Client: The target is the phage-like element PBSX protein XkdI from Bacillus subtilis: MKIAGLKQLNTALKEAASGGFSRQASRWLEECGQDFLEIVQSELISTQTIDTEKLLSSFEKGAEDNLWIVQSGGLSLEVGTQLDYASFLNDGHWTSKQDVRWVPGRFQGSRFIYDPAASTGMALKRKWIPGTGYWDHALLLYEQLFEKSLESKLRQWLKKL

My starting minibinder is: SPLRIRRTLRKYFLAFLRQLIRILSNFIRILDKLPNKDSPEAKRLMEKIEELKEKIREYIAAEDLTPEEENEIVEEMAQEVADIDEELIEIMQ

This is the structural model for those sequences.
Amino acid sequence: MKIAGLKQLNTALKEAASGGFSRQASRWLEECGQDFLEIVQSELISTQTIDTEKLLSSFEKGAEDNLWIVQSGGLSLEVGTQLDYASFLNDGHWTSKQDVRWVPGRFQGSRFIYDPAASTGMALKRKWIPGTGYWDHALLLYEQLFEKSLESKLRQWLKKL
Amino acid sequence: SPLRIRRTLRKYFLAFLRQLIRILSNFIRILDKLPNKDSPEAKRLMEKIEELKEKIREYIAAEDLTPEEENEIVEEMAQEVADIDEELIEIMQ
Repeated sequence: MKIAGLKQLNTALKEAASGGFSRQASRWLEECGQDFLEIVQSELISTQTIDTEKLLSSFEKGAEDNLWIVQSGGLSLEVGTQLDYASFLNDGHWTSKQDVRWVPGRFQGSRFIYDPAASTGMALKRKWIPGTGYWDHALLLYEQLFEKSLESKLRQWLKKL
Repeated sequence: SPLRIRRTLRKYFLAFLRQLIRILSNFIRILDKLPNKDSPEAKRLMEKIEELKEKIREYIAAEDLTPEEENEIVEEMAQEVADIDEELIEIMQ
């Protein structure tokens, strides 16, 4: 009987029994999720889009409209925002659903004056608003950081078993 | 539309589970060498270890588990490992 093997096996079982792998992996995964959401917030701020306070706060863990779903005993984490317009700011969007909308009113010289009671008006064409790419840029940076950091930690931990 | 991304550590977890099967097999070999190996407690512990090894193999082979099913199975395995650790301490005294 190898006495040294017993102590090593008991230590490994204690790590497994305490949920050591799952707790360690879950902790690191949630730290990476937090880091990702912070990167998204930084990218959103740097693009200086108007009136983004609600969207910005939706990327905080636990905030209203934040998405933070832990599954598989901590081995799976989904993060993001539940706000409907989040993708529009990233990808770009049209100012309206219709190509052309009728806006009632009158021209005073070159200036159009809105008047809902007018029988005259103008046809207003929709415009494309370019996307900022804030989410895509955050994903690119996060992908490089996530694989190098987390994979290295997990490989080191597995070698010690 | 909402924006979301999911990350999972399944391949590393499967590697850990394969290592755990090896550790559990070594514990059975150790238990079989103890003076009290024929006691009801030792026999029950060996049976629990074999049942856990089989549950781990079934999980590794499983396909199309829902997130809820996977979470339940992982939590059960963690509890069973904890139970085995407690019983092992008692038997090794």

How does it sit?

Consultant: All structures and binding changes here are computed, not measured. The binder's N-terminal segment pairs backbone to backbone with target L75, L77, V79 and T81. Its first helix lies against hydrophobic target residues, including F21 and L154, while its third helix reaches target L6, K14 and A17. Each round applies swaps to the template, meaning the best design so far.

Client: What is the effect of Y12->R + N26->L?

Consultant: Unfavourable: predicted binding suffers, so the template stays. Binder Y12 rests against target E151 and L154, and binder N26 only grazes target L9. The variant cannot be placed reliably, so its contacts offer no explanation and neither swap can be singled out.

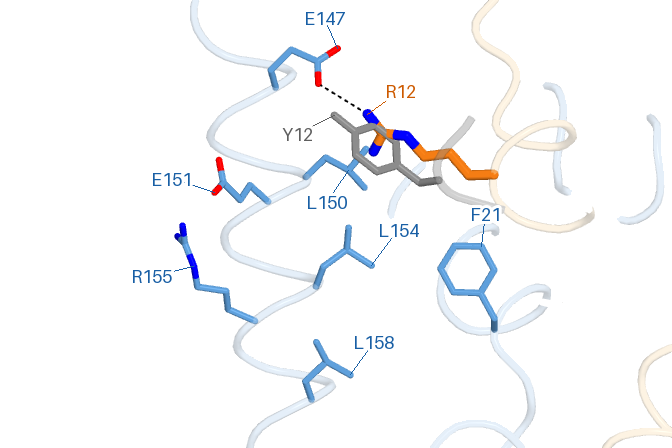
Y12->R, with the old side chain gray, the new one orange and target residues, including E151 and L154, blue. In every panel, a dashed line is a polar contact in that particular model; only those that persist from model to model count as bonds in the text.

Client: Is D85->N likely to hurt the interaction?

Consultant: No, it is predicted to help greatly, and becomes the template. In the third helix, D85 touched target K14; the neutral amide instead hydrogen-bonds to the backbone of target L6 and meets N10. The whole binder shifts, bringing its Y12 against target F21 and W28. That aromatic packing may contribute to the gain.

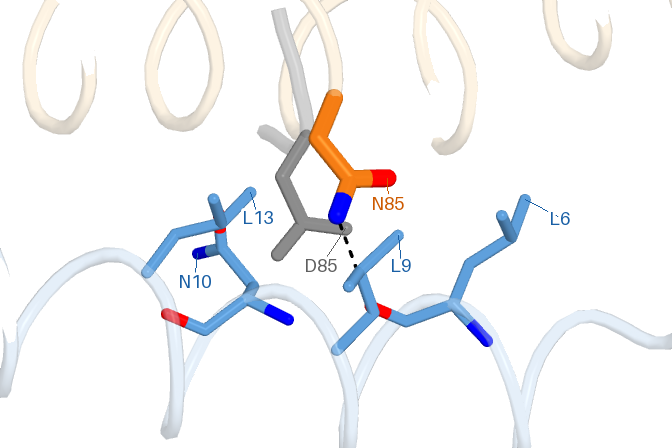
D85->N near target L6 and N10, with the old binder laid onto the new pose.

Client: Would L9->A + N85->D make binding worse or better?

Consultant: Slightly better in the prediction, and both carry forward. Binder L9, in the loop after the strand, touched target A25, L29 and L75. Alanine keeps only L75, with a backbone hydrogen bond. The restored D85 sits against target L6 and N10. This design differs from the start only by L9->A, so that swap alone yields a large predicted gain over the original.

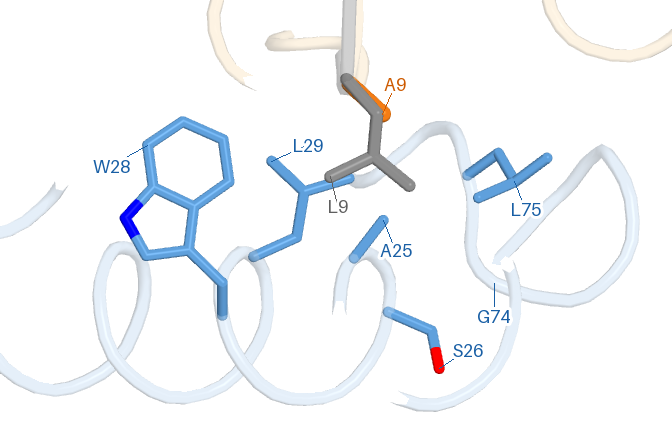
L9->A beside target A25, L29 and L75.

Client: Can R6->Y + D85->L out-bind the template?

Consultant: No, it is a predicted tie, and is not kept. On the strand, tyrosine touches target S76 but gives up arginine's hydrogen bonds to Q71 and S76 and its salt bridge to E78. Leucine trades a hydrogen bond to target N10 for added contact with target L9. The changes may offset each other, or both matter little.

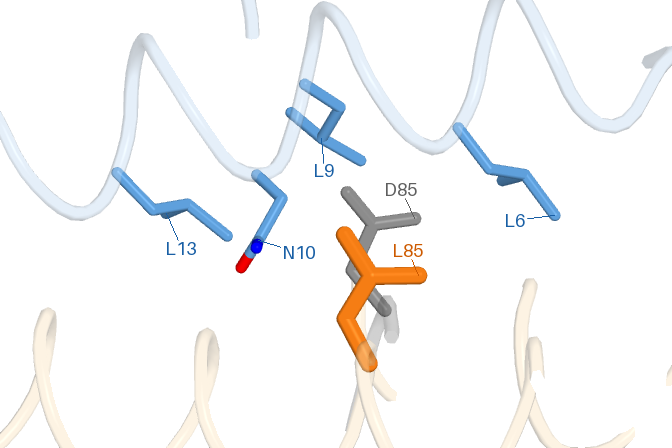
D85->L beside target L6, L9 and N10.

Client: How's binding affected by F27->Y?

Consultant: Hardly at all, as modelled, so F27 stays. Either ring, projecting from the first helix, lies against target L6 and L9. The added hydroxyl finds no evident partner.

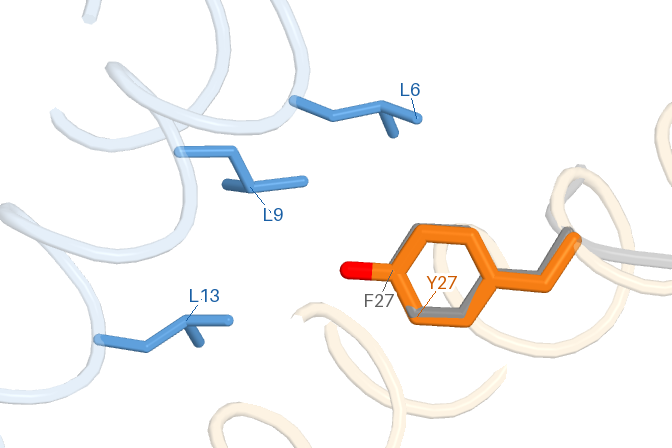
F27->Y near target L6, L9 and L13.

Client: How would you characterise A9->I + E86->D?

Consultant: Strongly unfavourable: predicted binding falls sharply, and the template stands. Isoleucine reaches beyond target L75 to A25, L29, F146, L150 and L154. The shorter aspartate loses binder E86's salt bridge to target K14 and its contact with N10. The pose shifts, and binder Y12 leaves target F21 and Q24. Bulk at position 9 may compete with the first helix for this patch, though the lost salt bridge could also be responsible.

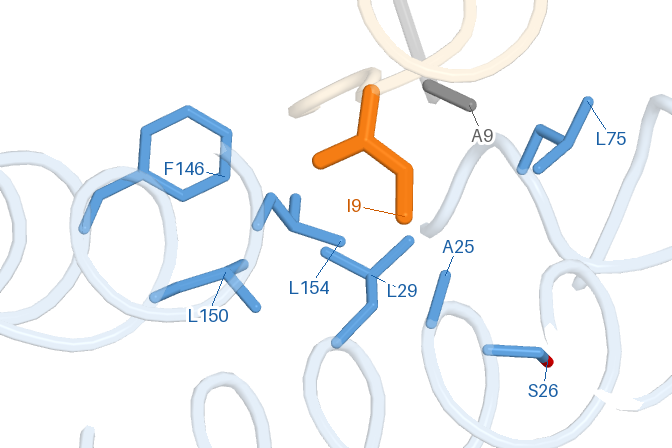
A9->I among target A25, L29, L75, F146, L150 and L154.

Client: Is E68->Y likely to weaken the interaction?

Consultant: No, it is expected to stay about the same, and the swap is dropped. Binder E68, in the third helix, hydrogen-bonds to target S72, whereas tyrosine finds no lasting contact. That bond appears dispensable.

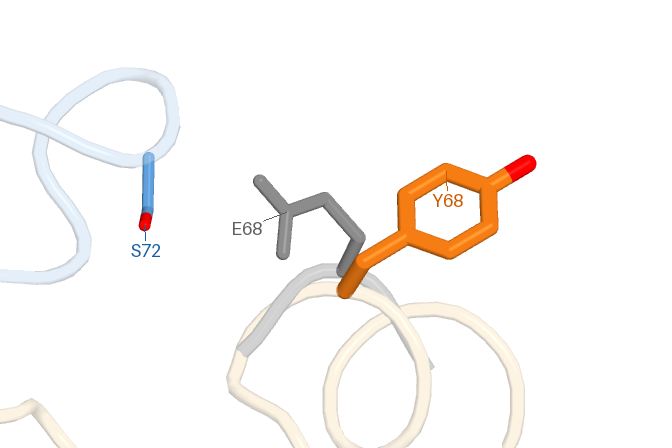
E68->Y near target S72.

Client: Would S1->D + Y12->F be better or worse?

Consultant: Neither, by prediction, so the template holds. Binder residue 1 bonds to target D84 and S87 through its backbone, which aspartate does equally well. Phenylalanine keeps tyrosine's contacts with target F21, Q24, A25, W28, L150 and L154, suggesting that this largely hydrophobic patch has no need of the hydroxyl.

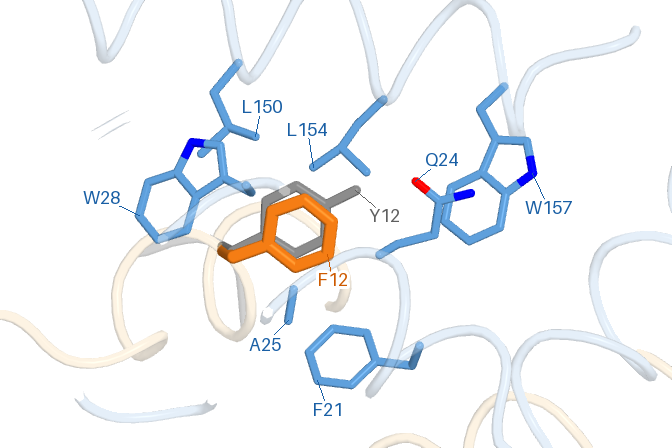
Y12->F among target F21, W28, L150 and L154.

Client: Can A15->F + E75->I beat the template?

Consultant: No, computed binding is level, and neither is kept. In the first helix, A15 touches target L150, while phenylalanine reaches L154 and L158 instead. In the third, isoleucine retains contact with target A17 but cannot make glutamate's hydrogen bond to the G19 backbone. The extra hydrophobic bulk brings no net benefit.

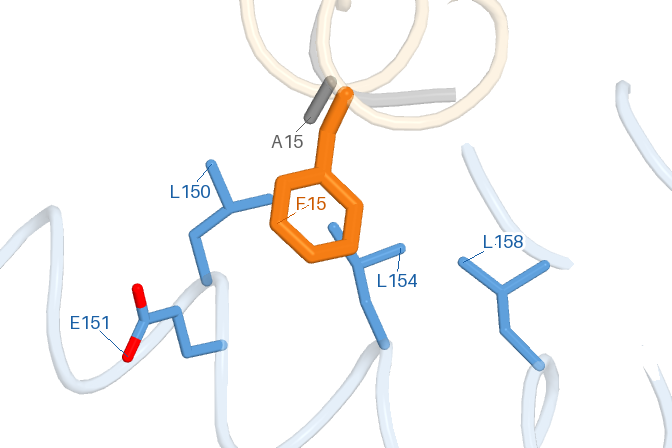
A15->F near target L150, L154 and L158.

Client: How does binding respond to L3->P + Y12->I?

Consultant: Positively, though the predicted gain is slight; this becomes the template. Proline keeps leucine's backbone bond to target T81 and its contacts with A86, S87 and W135, and also nestles against T81. Its ring may stiffen the loop leading into the strand. Isoleucine holds target F21, A25, W28 and L150 while releasing Q24 and L154, so position 12 apparently need not be aromatic. This round cannot divide the credit.

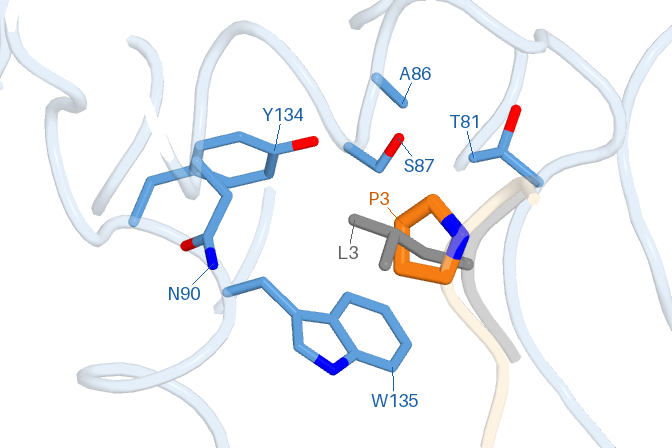
L3->P beside target T81, A86, S87 and W135.

Client: What effect does K11->P have?

Consultant: Neutral: predicted binding is essentially unaltered, and K11 remains. Proline, early in the first helix, keeps contact with target F146 but loses the salt bridges to E143 and E147. They may be worth little, as is common when water competes for charged groups.

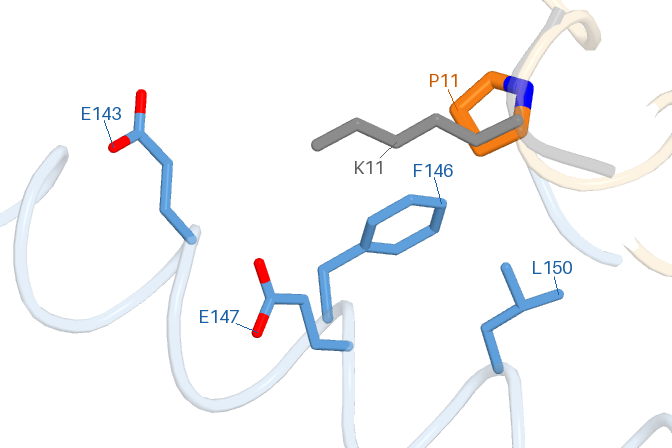
K11->P near target E143, F146 and E147.

Client: Is S1->G + R7->M likely to do harm?

Consultant: No, modelled binding is about the same, and the template is unchanged. Glycine preserves the backbone bond to target S87. Methionine keeps the strand pairing with target L77, exchanging arginine's salt bridge to E143 for packing against C32, G33, F36 and Y142. Either chemistry seems acceptable there.

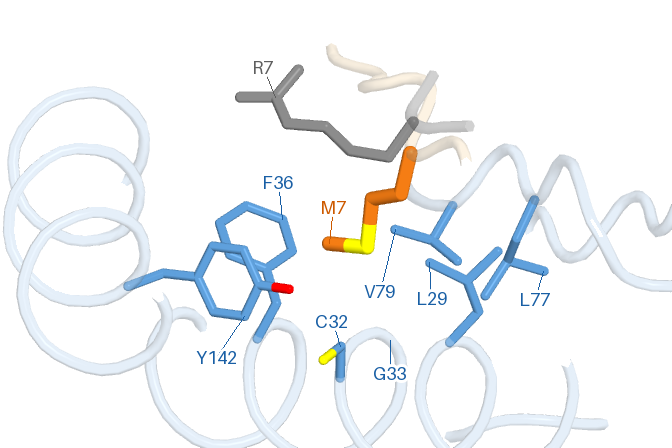
R7->M among target C32, G33, F36 and Y142.

Client: Would S1->G + P3->L make it a better binder or a worse one?

Consultant: Neither, in the prediction, so they are not adopted. Leucine keeps the backbone bond to target T81 without proline's packing there, and glycine's backbone bonds to target D84 and S87. Since removing proline costs nothing evident, Y12->I may explain the earlier gain, although glycine could be compensating.

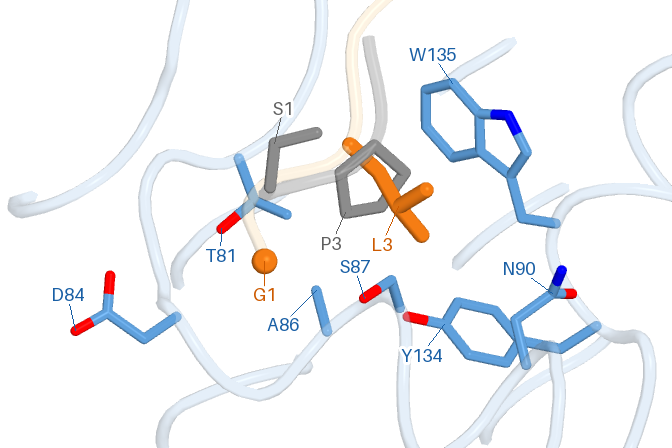
P3->L and S1->G near target T81, D84, S87 and W135.

Client: Can S1->G + F13->Y out-bind the template?

Consultant: No, they are predicted to tie, and the template stays. Glycine again supplies the backbone bond to target S87. Either ring at binder position 13 only brushes target F21, probably leaving the hydroxyl little to influence.

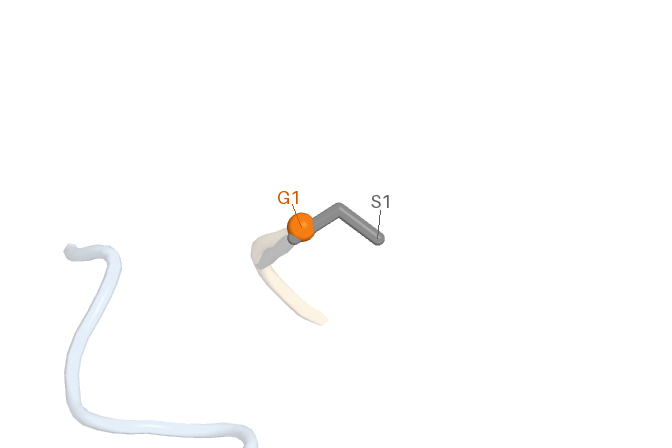
S1->G, with no target residue close enough to be drawn.

Client: Which design comes out best overall?

Consultant: The one carrying L3->P + L9->A + Y12->I, predicted to bind far better than the start, with a confidently modelled interface: SPPRIRRTARKIFLAFLRQLIRILSNFIRILDKLPNKDSPEAKRLMEKIEELKEKIREYIAAEDLTPEEENEIVEEMAQEVADIDEELIEIMQ

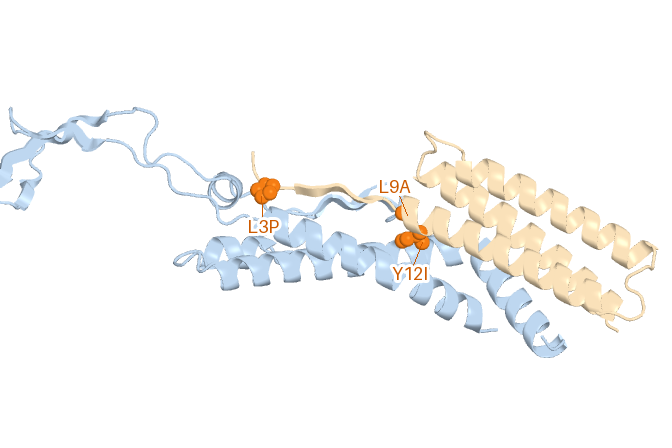
The final complex, with the target pale blue, the binder pale orange and side chains that differ from the start as orange spheres.

Client: So what does this target want from a binder?

Consultant: The predictions favour a strand paired along target L75 to T81, with binder I5 against target F36, W135 and L139, and proline or leucine at position 3. They favour small alanine at binder position 9 and a hydrophobic side chain at 12, aromatic or branched, against target F21 and W28.

Binder F16, never varied, also meets target F21, along with W157 and L158. The third helix covers target L6 and N10, with aspartate, asparagine or leucine workable at position 85 depending on the other swaps, and binder E86 pairs with target K14. Binder positions 1, 7, 11, 27 and 68 tolerate the alternatives tried.

The predictions discourage A9->I + E86->D and Y12->R + N26->L, each judged only as a pair. Bulk at position 9 calls for caution, although leucine fares well alongside N85. Extra contacts there appear less valuable than keeping binder residue 12 seated in its hydrophobic patch.